# Designing an antibody Fv against a C-type lectin domain-containing protein from Scleropages formosus

Target sequence: MTLMLFLFDSWNPCFKFLHLYLPADLCGPCPWGWQRLNSKCYYISKHGKLHWDDSKQYCSKHRAHLVIINSEEEKNFINKHIASDYWIGLYREAWMRAWTWVDNTPLGENRFWQKGQPGNLYYYSKECVISNAAGWKKESCYSHNFWVCETEALIF

Starting heavy and light chains, each numbered sequentially: VH: EVQLVESGGGLVQPDGSLRLSCAVSGYSFSDKYEMNWIRQTPGKGLEWVASVNALGHTFYNPSVKGRITISRDGSKNTFYLQMNSLRAEDTAVYYCAKGGYLRGGVLEDVWGQGTLVTVSS VL: DIQLTQSPSSLSASVGDRVTITCRASKSLDDDDEYTFNWYQQKPGRAPKLLIYATSNLQSGVPSRFSGSGSGTDFTLTISSLQPEDFATYYCQQLNPYYITFGQGTKVEIK

This is the structural model for those sequences.
Amino acid sequence: MTLMLFLFDSWNPCFKFLHLYLPADLCGPCPWGWQRLNSKCYYISKHGKLHWDDSKQYCSKHRAHLVIINSEEEKNFINKHIASDYWIGLYREAWMRAWTWVDNTPLGENRFWQKGQPGNLYYYSKECVISNAAGWKKESCYSHNFWVCETEALIF
Amino acid sequence: EVQLVESGGGLVQPDGSLRLSCAVSGYSFSDKYEMNWIRQTPGKGLEWVASVNALGHTFYNPSVKGRITISRDGSKNTFYLQMNSLRAEDTAVYYCAKGGYLRGGVLEDVWGQGTLVTVSS
Amino acid sequence: DIQLTQSPSSLSASVGDRVTITCRASKSLDDDDEYTFNWYQQKPGRAPKLLIYATSNLQSGVPSRFSGSGSGTDFTLTISSLQPEDFATYYCQQLNPYYITFGQGTKVEIK
Repeated sequence: MTLMLFLFDSWNPCFKFLHLYLPADLCGPCPWGWQRLNSKCYYISKHGKLHWDDSKQYCSKHRAHLVIINSEEEKNFINKHIASDYWIGLYREAWMRAWTWVDNTPLGENRFWQKGQPGNLYYYSKECVISNAAGWKKESCYSHNFWVCETEALIF
Repeated sequence: EVQLVESGGGLVQPDGSLRLSCAVSGYSFSDKYEMNWIRQTPGKGLEWVASVNALGHTFYNPSVKGRITISRDGSKNTFYLQMNSLRAEDTAVYYCAKGGYLRGGVLEDVWGQGTLVTVSS
Repeated sequence: DIQLTQSPSSLSASVGDRVTITCRASKSLDDDDEYTFNWYQQKPGRAPKLLIYATSNLQSGVPSRFSGSGSGTDFTLTISSLQPEDFATYYCQQLNPYYITFGQGTKVEIK
């Protein structure tokens, strides 16, 4: 997958003549197998489950991060592609009130909690967040779930 | 035992500035708690001003937005409230209050004794 | 943006009376369980002191004559048998991850 992209890192071959010689999925604005919405690319896991920290690390290894949901449009797009619970990039550190995105910003006005969520907070330990069609639900960070990564699309 | 001591209050002219300090002593895990500034006037009672959490996120009452900044000394147990463009309505006793956590809830478990800020004309 | 309104703003009572103070939130706190509701006592010249946390739990060292209850928009602090040391101003508080709101206070005075 990345071998051909490695050979052309200093160039973007998809903008020059080389797009005629590369598969279309190697030349798109998103990595192969990722879904595009506007300027963003999403990896939606379907074949394994990970703890939250392992899911975060997976996204980082692919030059992405666990998804940060900023709009209802984004939430609805992701939910069209996965019916199961999935980790998002929202967590709350032990001994903190505020929920925090993986980019170290606090949770803002765009909140899509399920009815009755997040519920009573367990301040003694870190808590993580899954999403599904009903919205967001807090979860033990050690549970195994699918996950969604997000990165910027290559748009010129 | 955790103790909070406010300082830096005093008399200031309208449009002036002051920096309040909150010194924390006792338990050494200062990075694990939130700090709040709360002020009190005879007419309005208790009013929340600003908060800072262990990750450095800051939150402000809309009534003070743009004029007041809360911060924390990253290497020390000291919290600051920088107050600019002061107005008569900012005259109050200013408390710092430490966020606490008990099973089932969040609360302000330790308060300082307060420091008086007077904005005179 | 939750506002808290206490009733009454002041009251006069005798030692031994049952006292009830109410606090009404401008929005139901049941809709979003991020919120916590507390009660504080303040005597003149002193910082506020926590009495009740998370609606109904007594803080350590608070006499059992104090109790709290409520849900939704309506919360109550009750003193079952008023004592001389209970003459003070009482504040309700809500807090969530992003902001803190206090009621305007209820002054409890000797009759």

Nothing here has been measured in a laboratory: all structures and effects on binding are computed predictions.

## Round 1: light N96S

What happens when light Asn96, in CDR-L3, becomes serine?

The ranking is essentially unchanged, and the starting sequence remains the working design. Serine is shorter than asparagine but still polar. Neither version has a reliable placement on the target, so there are no contacts to compare.

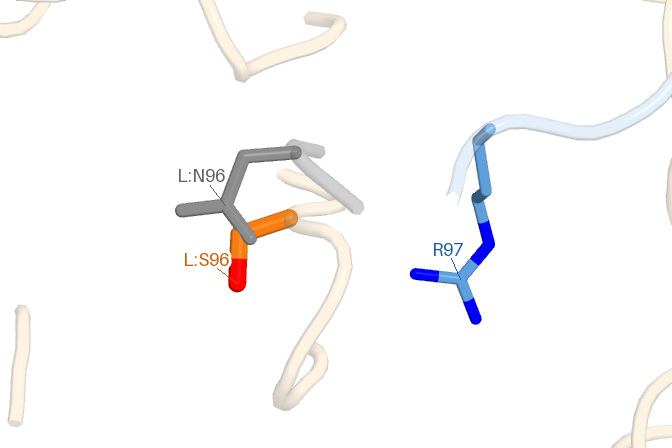
Light N96S is shown with target Arg97, the old side chain in gray, the new one in orange and the target in blue. The close-ups each come from a single predicted structure, whose polar contacts are dashed; a bond that most other predictions lack is treated as absent in the text.

## Round 2: light chain as before, heavy E34Y

How does tyrosine fare in place of heavy Glu34, in CDR-H1?

It ranks lower and is dropped. The replacement trades a negative charge for a bulky aromatic ring. With the docking uncertain before and after, the loss cannot be traced to a particular interaction.

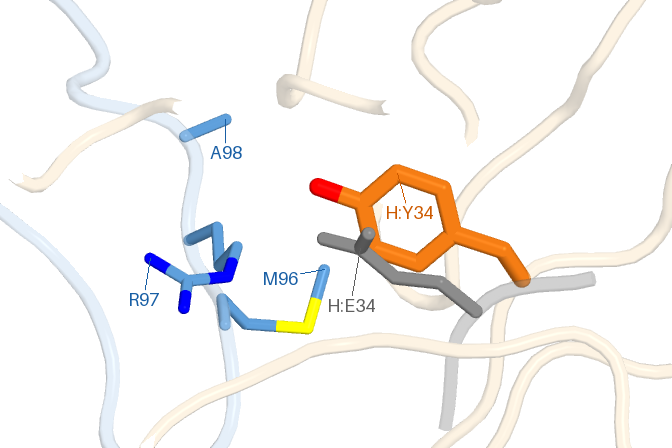
Heavy E34Y is shown with target Met96, Arg97 and Ala98.

## Round 3: heavy E34I + light D33P + light P97S

What comes of changing CDR-H1, CDR-L1 and CDR-L3 together?

The combination is predicted to bind more weakly and is discarded. It removes acidic side chains from heavy 34 and light 33, adds a constraining proline to CDR-L1 and takes one out of CDR-L3. No dependable binding arrangement emerges, and the effects cannot be separated.

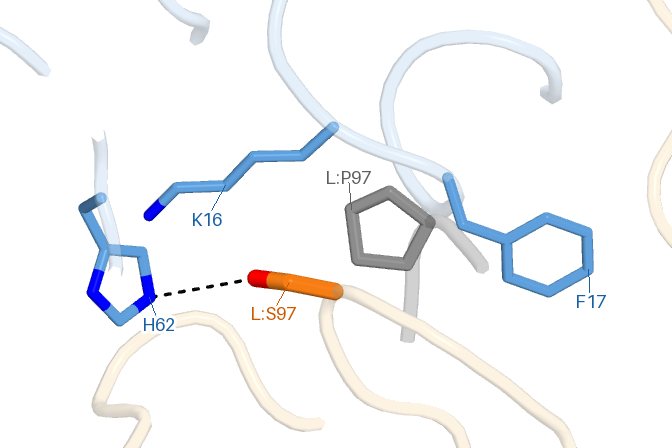
Light P97S is shown with target Lys16, Phe17 and His62, with the old binder laid onto the new pose.

## Round 4: heavy N53I

What does isoleucine do at heavy Asn53, in CDR-H2?

The design ranks lower, so asparagine stays. Isoleucine is branched and nonpolar, and cannot make an amide's hydrogen bonds. Whether that matters at the interface is unclear, since the complex remains poorly defined.

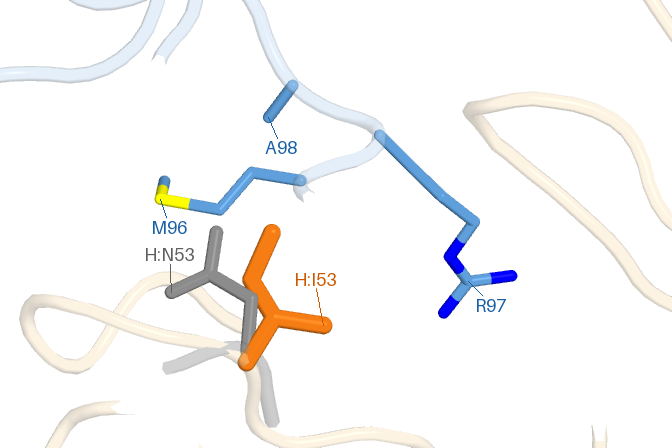
Heavy N53I is shown with target Met96, Arg97 and Ala98.

## Round 5: heavy N36L + Y101R + G105D

How does the design respond to one replacement in CDR-H1 and two in CDR-H3?

Predicted binding weakens, and none is kept. Heavy 36 becomes nonpolar, while CDR-H3 exchanges an aromatic ring and a flexible glycine for opposite charges. There is still no trustworthy placement, and no single replacement can be blamed.

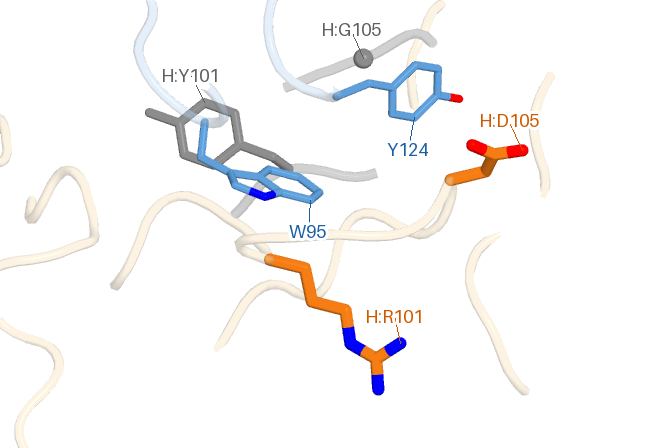
Heavy Y101R and G105D are shown with target Trp95 and Tyr124, with the old binder laid onto the new pose.

## Round 6: light L95F

What if light Leu95, in CDR-L3, becomes phenylalanine?

The variant ranks lower and is set aside. The position stays hydrophobic but now carries a larger, rigid ring. Shape may be the difficulty, though the docking is too uncertain to show it.

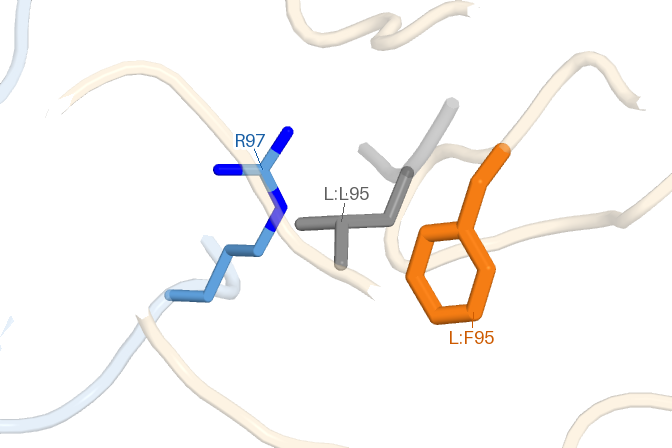
Light L95F is shown with target Arg97.

## Round 7: heavy R103W

How does tryptophan compare with arginine at heavy 103, in CDR-H3?

Tryptophan is predicted to bind more weakly, and Arg103 is retained. A flexible, positive side chain gives way to a broad aromatic surface, but the antibody still finds no definite seat on the target.

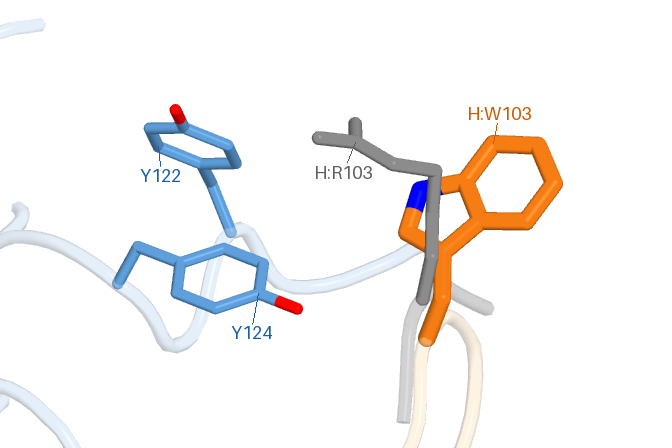
Heavy R103W is shown with target Tyr122 and Tyr124.

## Round 8: heavy F59Y + R103E + E108D

What follows from changing heavy Phe59 in CDR-H2 along with Arg103 and Glu108 in CDR-H3?

This set ranks below the working design and goes no further. It adds a hydroxyl at 59, reverses the charge at 103 and shortens the acid at 108. Both variants that remove heavy Arg103 have lost ground, but this one does not isolate that replacement or supply reliable contacts.

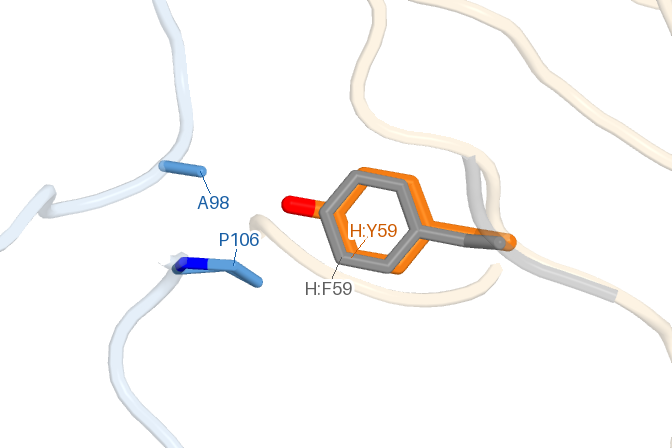
Heavy F59Y is shown with target Ala98 and Pro106.

## Round 9: heavy L55S

What is the effect of serine at heavy Leu55, in CDR-H2?

The model predicts weaker binding, so leucine is kept. Serine offers much less nonpolar surface for packing. That is a plausible cost, although neither complex is defined well enough to confirm it.

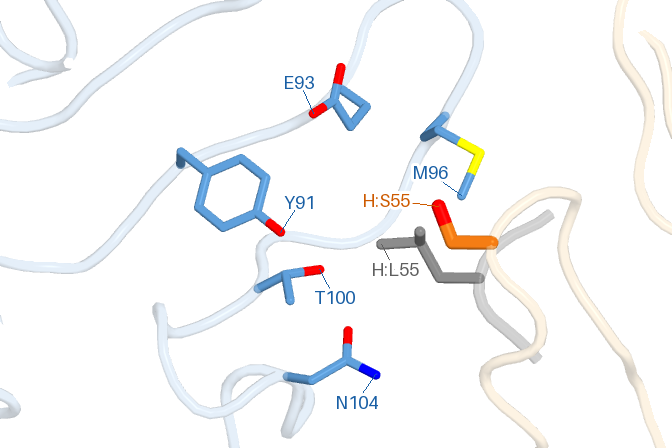
Heavy L55S is shown with target Tyr91, Glu93, Met96, Thr100 and Asn104.

## Round 10: heavy H57L

And if heavy His57, in the same loop, becomes leucine?

The ranking falls, leaving the starting sequence as the working design. Leucine lacks both the flat ring of histidine and its hydrogen-bonding nitrogens. The unsettled docking cannot tell us which matters.

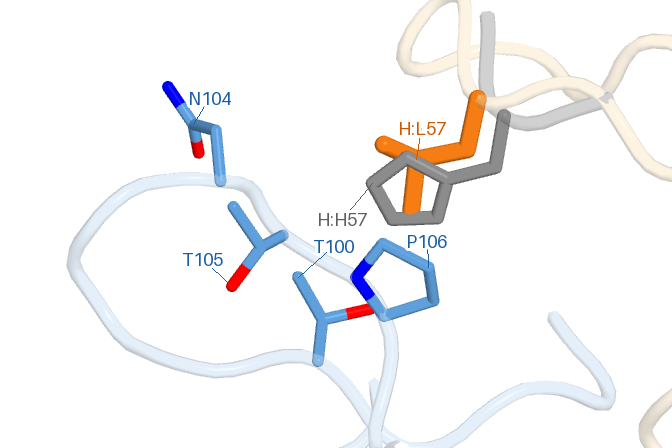
Heavy H57L is shown with target Thr100, Asn104, Thr105 and Pro106.

## Round 11: light D33G

What happens when light Asp33, in CDR-L1, becomes glycine?

The variant is predicted to bind more tightly and becomes the working design. The antibody now has a credible placement, in which light Gly33 only grazes target Gly119.

So faint a contact is unlikely to explain the gain. Light 33 lies in a run of acidic residues, and glycine both removes a charge and frees the backbone, which may help the loop settle against the target. Proline also removed this charge in round 3 without a gain. That would fit a need for flexibility, though other replacements accompanied it.

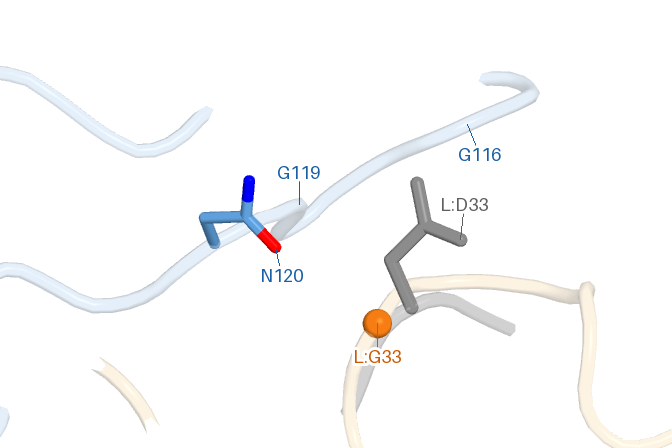
Light D33G is shown with target Gly116, Gly119 and Asn120.

## Round 12: light L95M

How does methionine fare at light Leu95, in CDR-L3?

It ranks far higher and joins Gly33 in the working design. Leucine had no consistent contact with the target, whereas light Met95 packs against target Arg97.

Other contacts change too. Heavy Ser51 gains a hydrogen bond to target Arg97, and heavy Ala54 and Leu55 come to rest on target Trp95. In exchange, heavy Asn53 leaves target Met96, light Pro97 leaves target Ala98, and light Glu34 loses its salt bridge with target Arg111.

An unbranched, flexible methionine may fit beside the arginine more easily than leucine or the phenylalanine tried earlier on the starting sequence. Some of the gain probably comes from how CDR-H2 now sits.

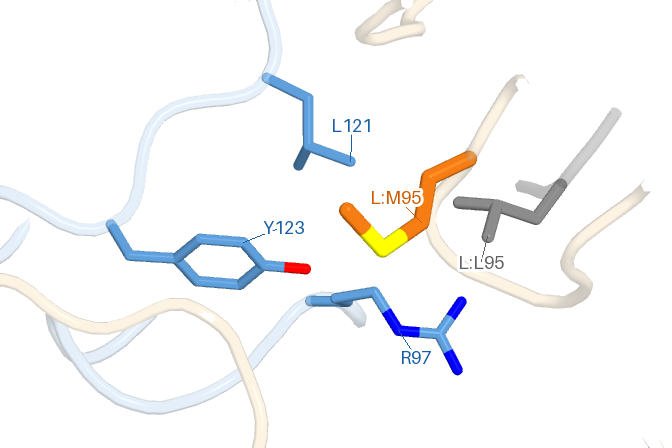
Light L95M is shown with target Arg97, Leu121 and Tyr123.

## Round 13: heavy D109N + light E34D + light Y53A

What results from replacements in CDR-H3, CDR-L1 and the light framework at once?

Together they are predicted to bind more tightly, and all are carried forward. Heavy 109 and light 53 make no lasting target contact before or after, so the visible change centers on light 34.

Like the glutamate before it, light Asp34 forms a salt bridge with target Arg92, hydrogen bonds to Trp99 and packs against Pro118. It gives up the salt bridge to target Lys138 and the packing on Asn120 and Leu121, but it also no longer sits close to the like charge of target Glu127. Nearby, light Asp32 gains a backbone-to-backbone hydrogen bond with target Gly119, while light Tyr35 loses one with target Leu121. Heavy Tyr101 stops packing on target Tyr123.

The shorter acid may keep the useful pairing while easing repulsion, but no variant tests it alone.

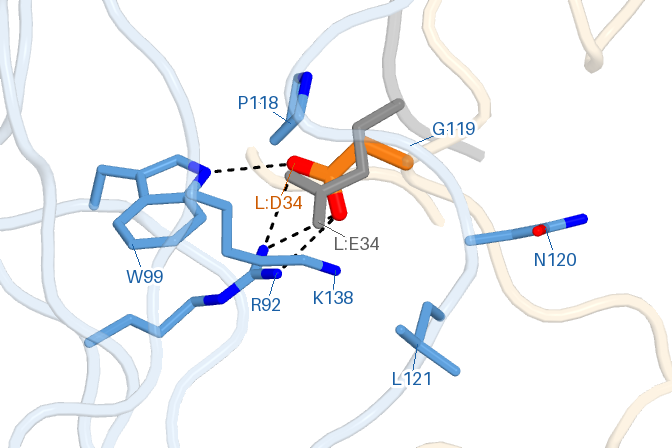
Light E34D is shown with target Arg92, Trp99, Pro118, Gly119, Asn120, Leu121 and Lys138.

## Round 14: light Y98F

What does removing the hydroxyl of light Tyr98, in CDR-L3, do?

Predicted binding becomes far weaker, and tyrosine stays. Both rings pack against target Arg111, so the position's own contacts do not explain the drop. Elsewhere, light Asp32 loses its backbone hydrogen bond to target Gly119, while heavy Asn53 gains packing on target Trp95 and light Pro97 on target Ala98. The hydroxyl may help hold the light-chain loops in position, though this is only an inference.

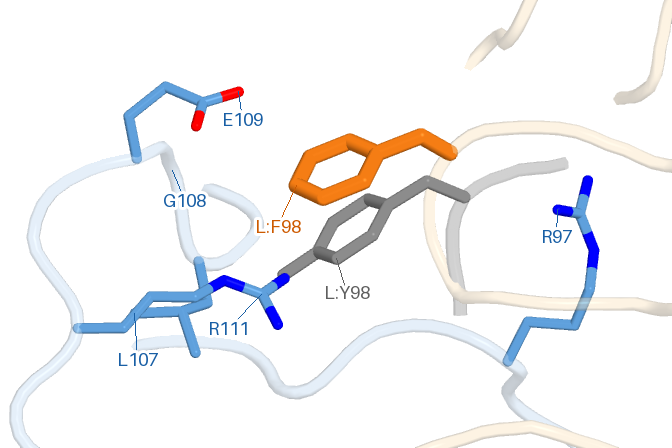
Light Y98F is shown with target Arg97, Leu107, Gly108, Glu109 and Arg111.

## Round 15: heavy Y101N

How does asparagine compare with heavy Tyr101, in CDR-H3?

The two rank about level, and the working design keeps tyrosine. Its ring packs against target Trp95 and Arg97, whereas the smaller asparagine only brushes target Ala94 and Trp95.

New contacts may offset that loss. Heavy Asn53 packs on target Trp95, and heavy Arg103 forms a backbone-to-backbone hydrogen bond with target Ala94 as well as a hydrogen bond to target Tyr122.

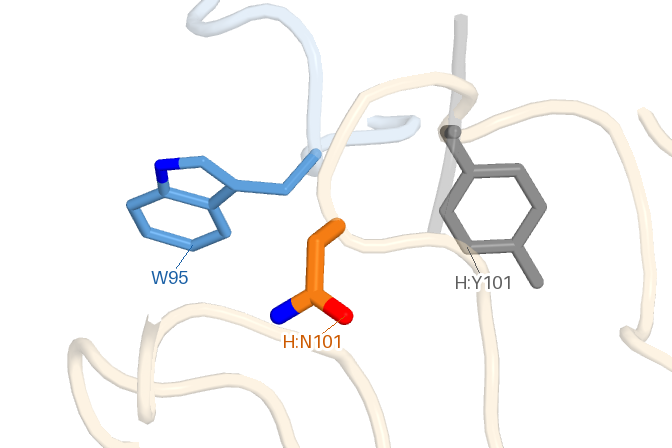
Heavy Y101N is shown with target Trp95, with the old binder laid onto the new pose.

## Round 16: light M95D

What happens when light Met95, in CDR-L3, becomes aspartate?

The design ranks far lower, so methionine is retained. In the working design, Met95 by now touches target Arg97 only lightly. Aspartate forms a salt bridge with it, but the antibody shifts on the target.

Light Pro97 gains packing against target Arg97 and Ala98. However, heavy Ser51 loses its hydrogen bond to target Arg97, light Asp32 its backbone bond to target Gly119, and light Asp34 its salt bridge with target Arg92. The new charge pair appears to cost more in displaced contacts than it supplies.

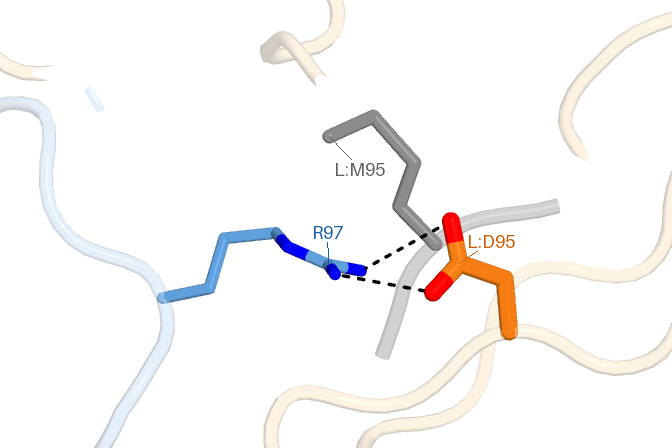
Light M95D is shown with target Arg97.

## Round 17: heavy K32M

What does methionine do in place of heavy Lys32, in CDR-H1?

It is predicted to bind far more weakly and is not adopted. Lysine packs against target Trp95, and with methionine the whole complex loses its reliable placement. Both side chains are long and flexible, so the charge probably matters. Lysine's positive tip could interact favorably with the tryptophan ring or steady its own loop, but the contacts establish neither.

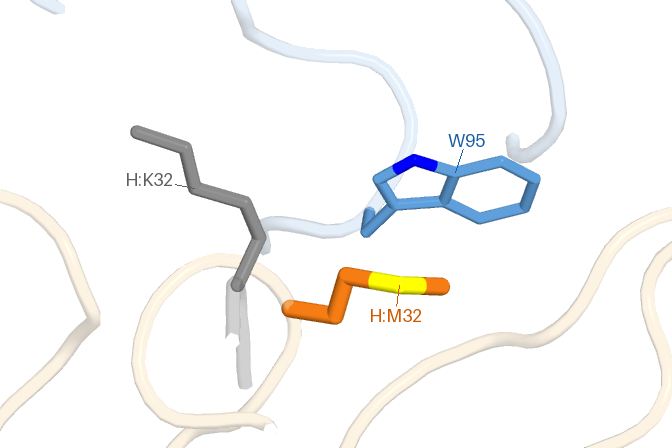
Heavy K32M is shown with target Trp95.

## The final design

The best design is the one from round 13, carrying heavy D109N and light D33G + E34D + Y53A + L95M. It ranks far higher than the start and has a confidently predicted interface.

Final sequences: VH: EVQLVESGGGLVQPDGSLRLSCAVSGYSFSDKYEMNWIRQTPGKGLEWVASVNALGHTFYNPSVKGRITISRDGSKNTFYLQMNSLRAEDTAVYYCAKGGYLRGGVLENVWGQGTLVTVSS VL: DIQLTQSPSSLSASVGDRVTITCRASKSLDDDGDYTFNWYQQKPGRAPKLLIAATSNLQSGVPSRFSGSGSGTDFTLTISSLQPEDFATYYCQQMNPYYITFGQGTKVEIK

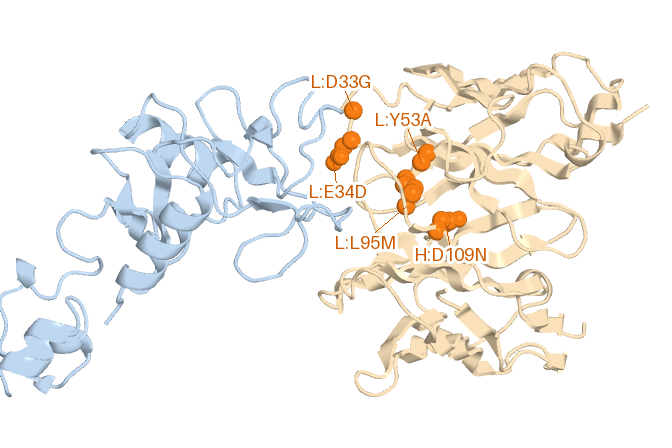
The whole final complex is shown with the target in pale blue, the binder in pale orange and the side chains that differ from the start as orange spheres.

## What does this target want from a binder?

The predictions favor a binder that surrounds the target loop from Trp95 to Ala98. Target Arg97 takes a salt bridge from heavy Glu34, hydrogen bonds from heavy Ser51 and the backbone of light Asn96, and packing from heavy Tyr101 and light Ile100. Beside it, light 95 does best with flexible, uncharged methionine.

Target Trp95 is covered by heavy Lys32, Ala54, Leu55 and Tyr101. Lysine is strongly favored over methionine at 32, while 101 tolerates asparagine. Along CDR-H2, the modelled interface uses nonpolar Leu55 against target Met96, aromatic Phe59 against Ala98, and His57, which packs on Thr100 and Pro106 and hydrogen bonds to the backbone of Asn104.

On the light chain, the predictions favor glycine at 33, an acid at 34 facing target Arg92 and Trp99, and tyrosine at 98 against target Arg111. The backbone bond from light Asp32 to target Gly119 looks worth preserving, as it disappears in two of the variants that rank far lower.

They argue against removing the light Tyr98 hydroxyl, the heavy Lys32 charge or the heavy Glu34 acid, and against placing aspartate at light 95, where a new salt bridge comes at the expense of the surrounding contacts.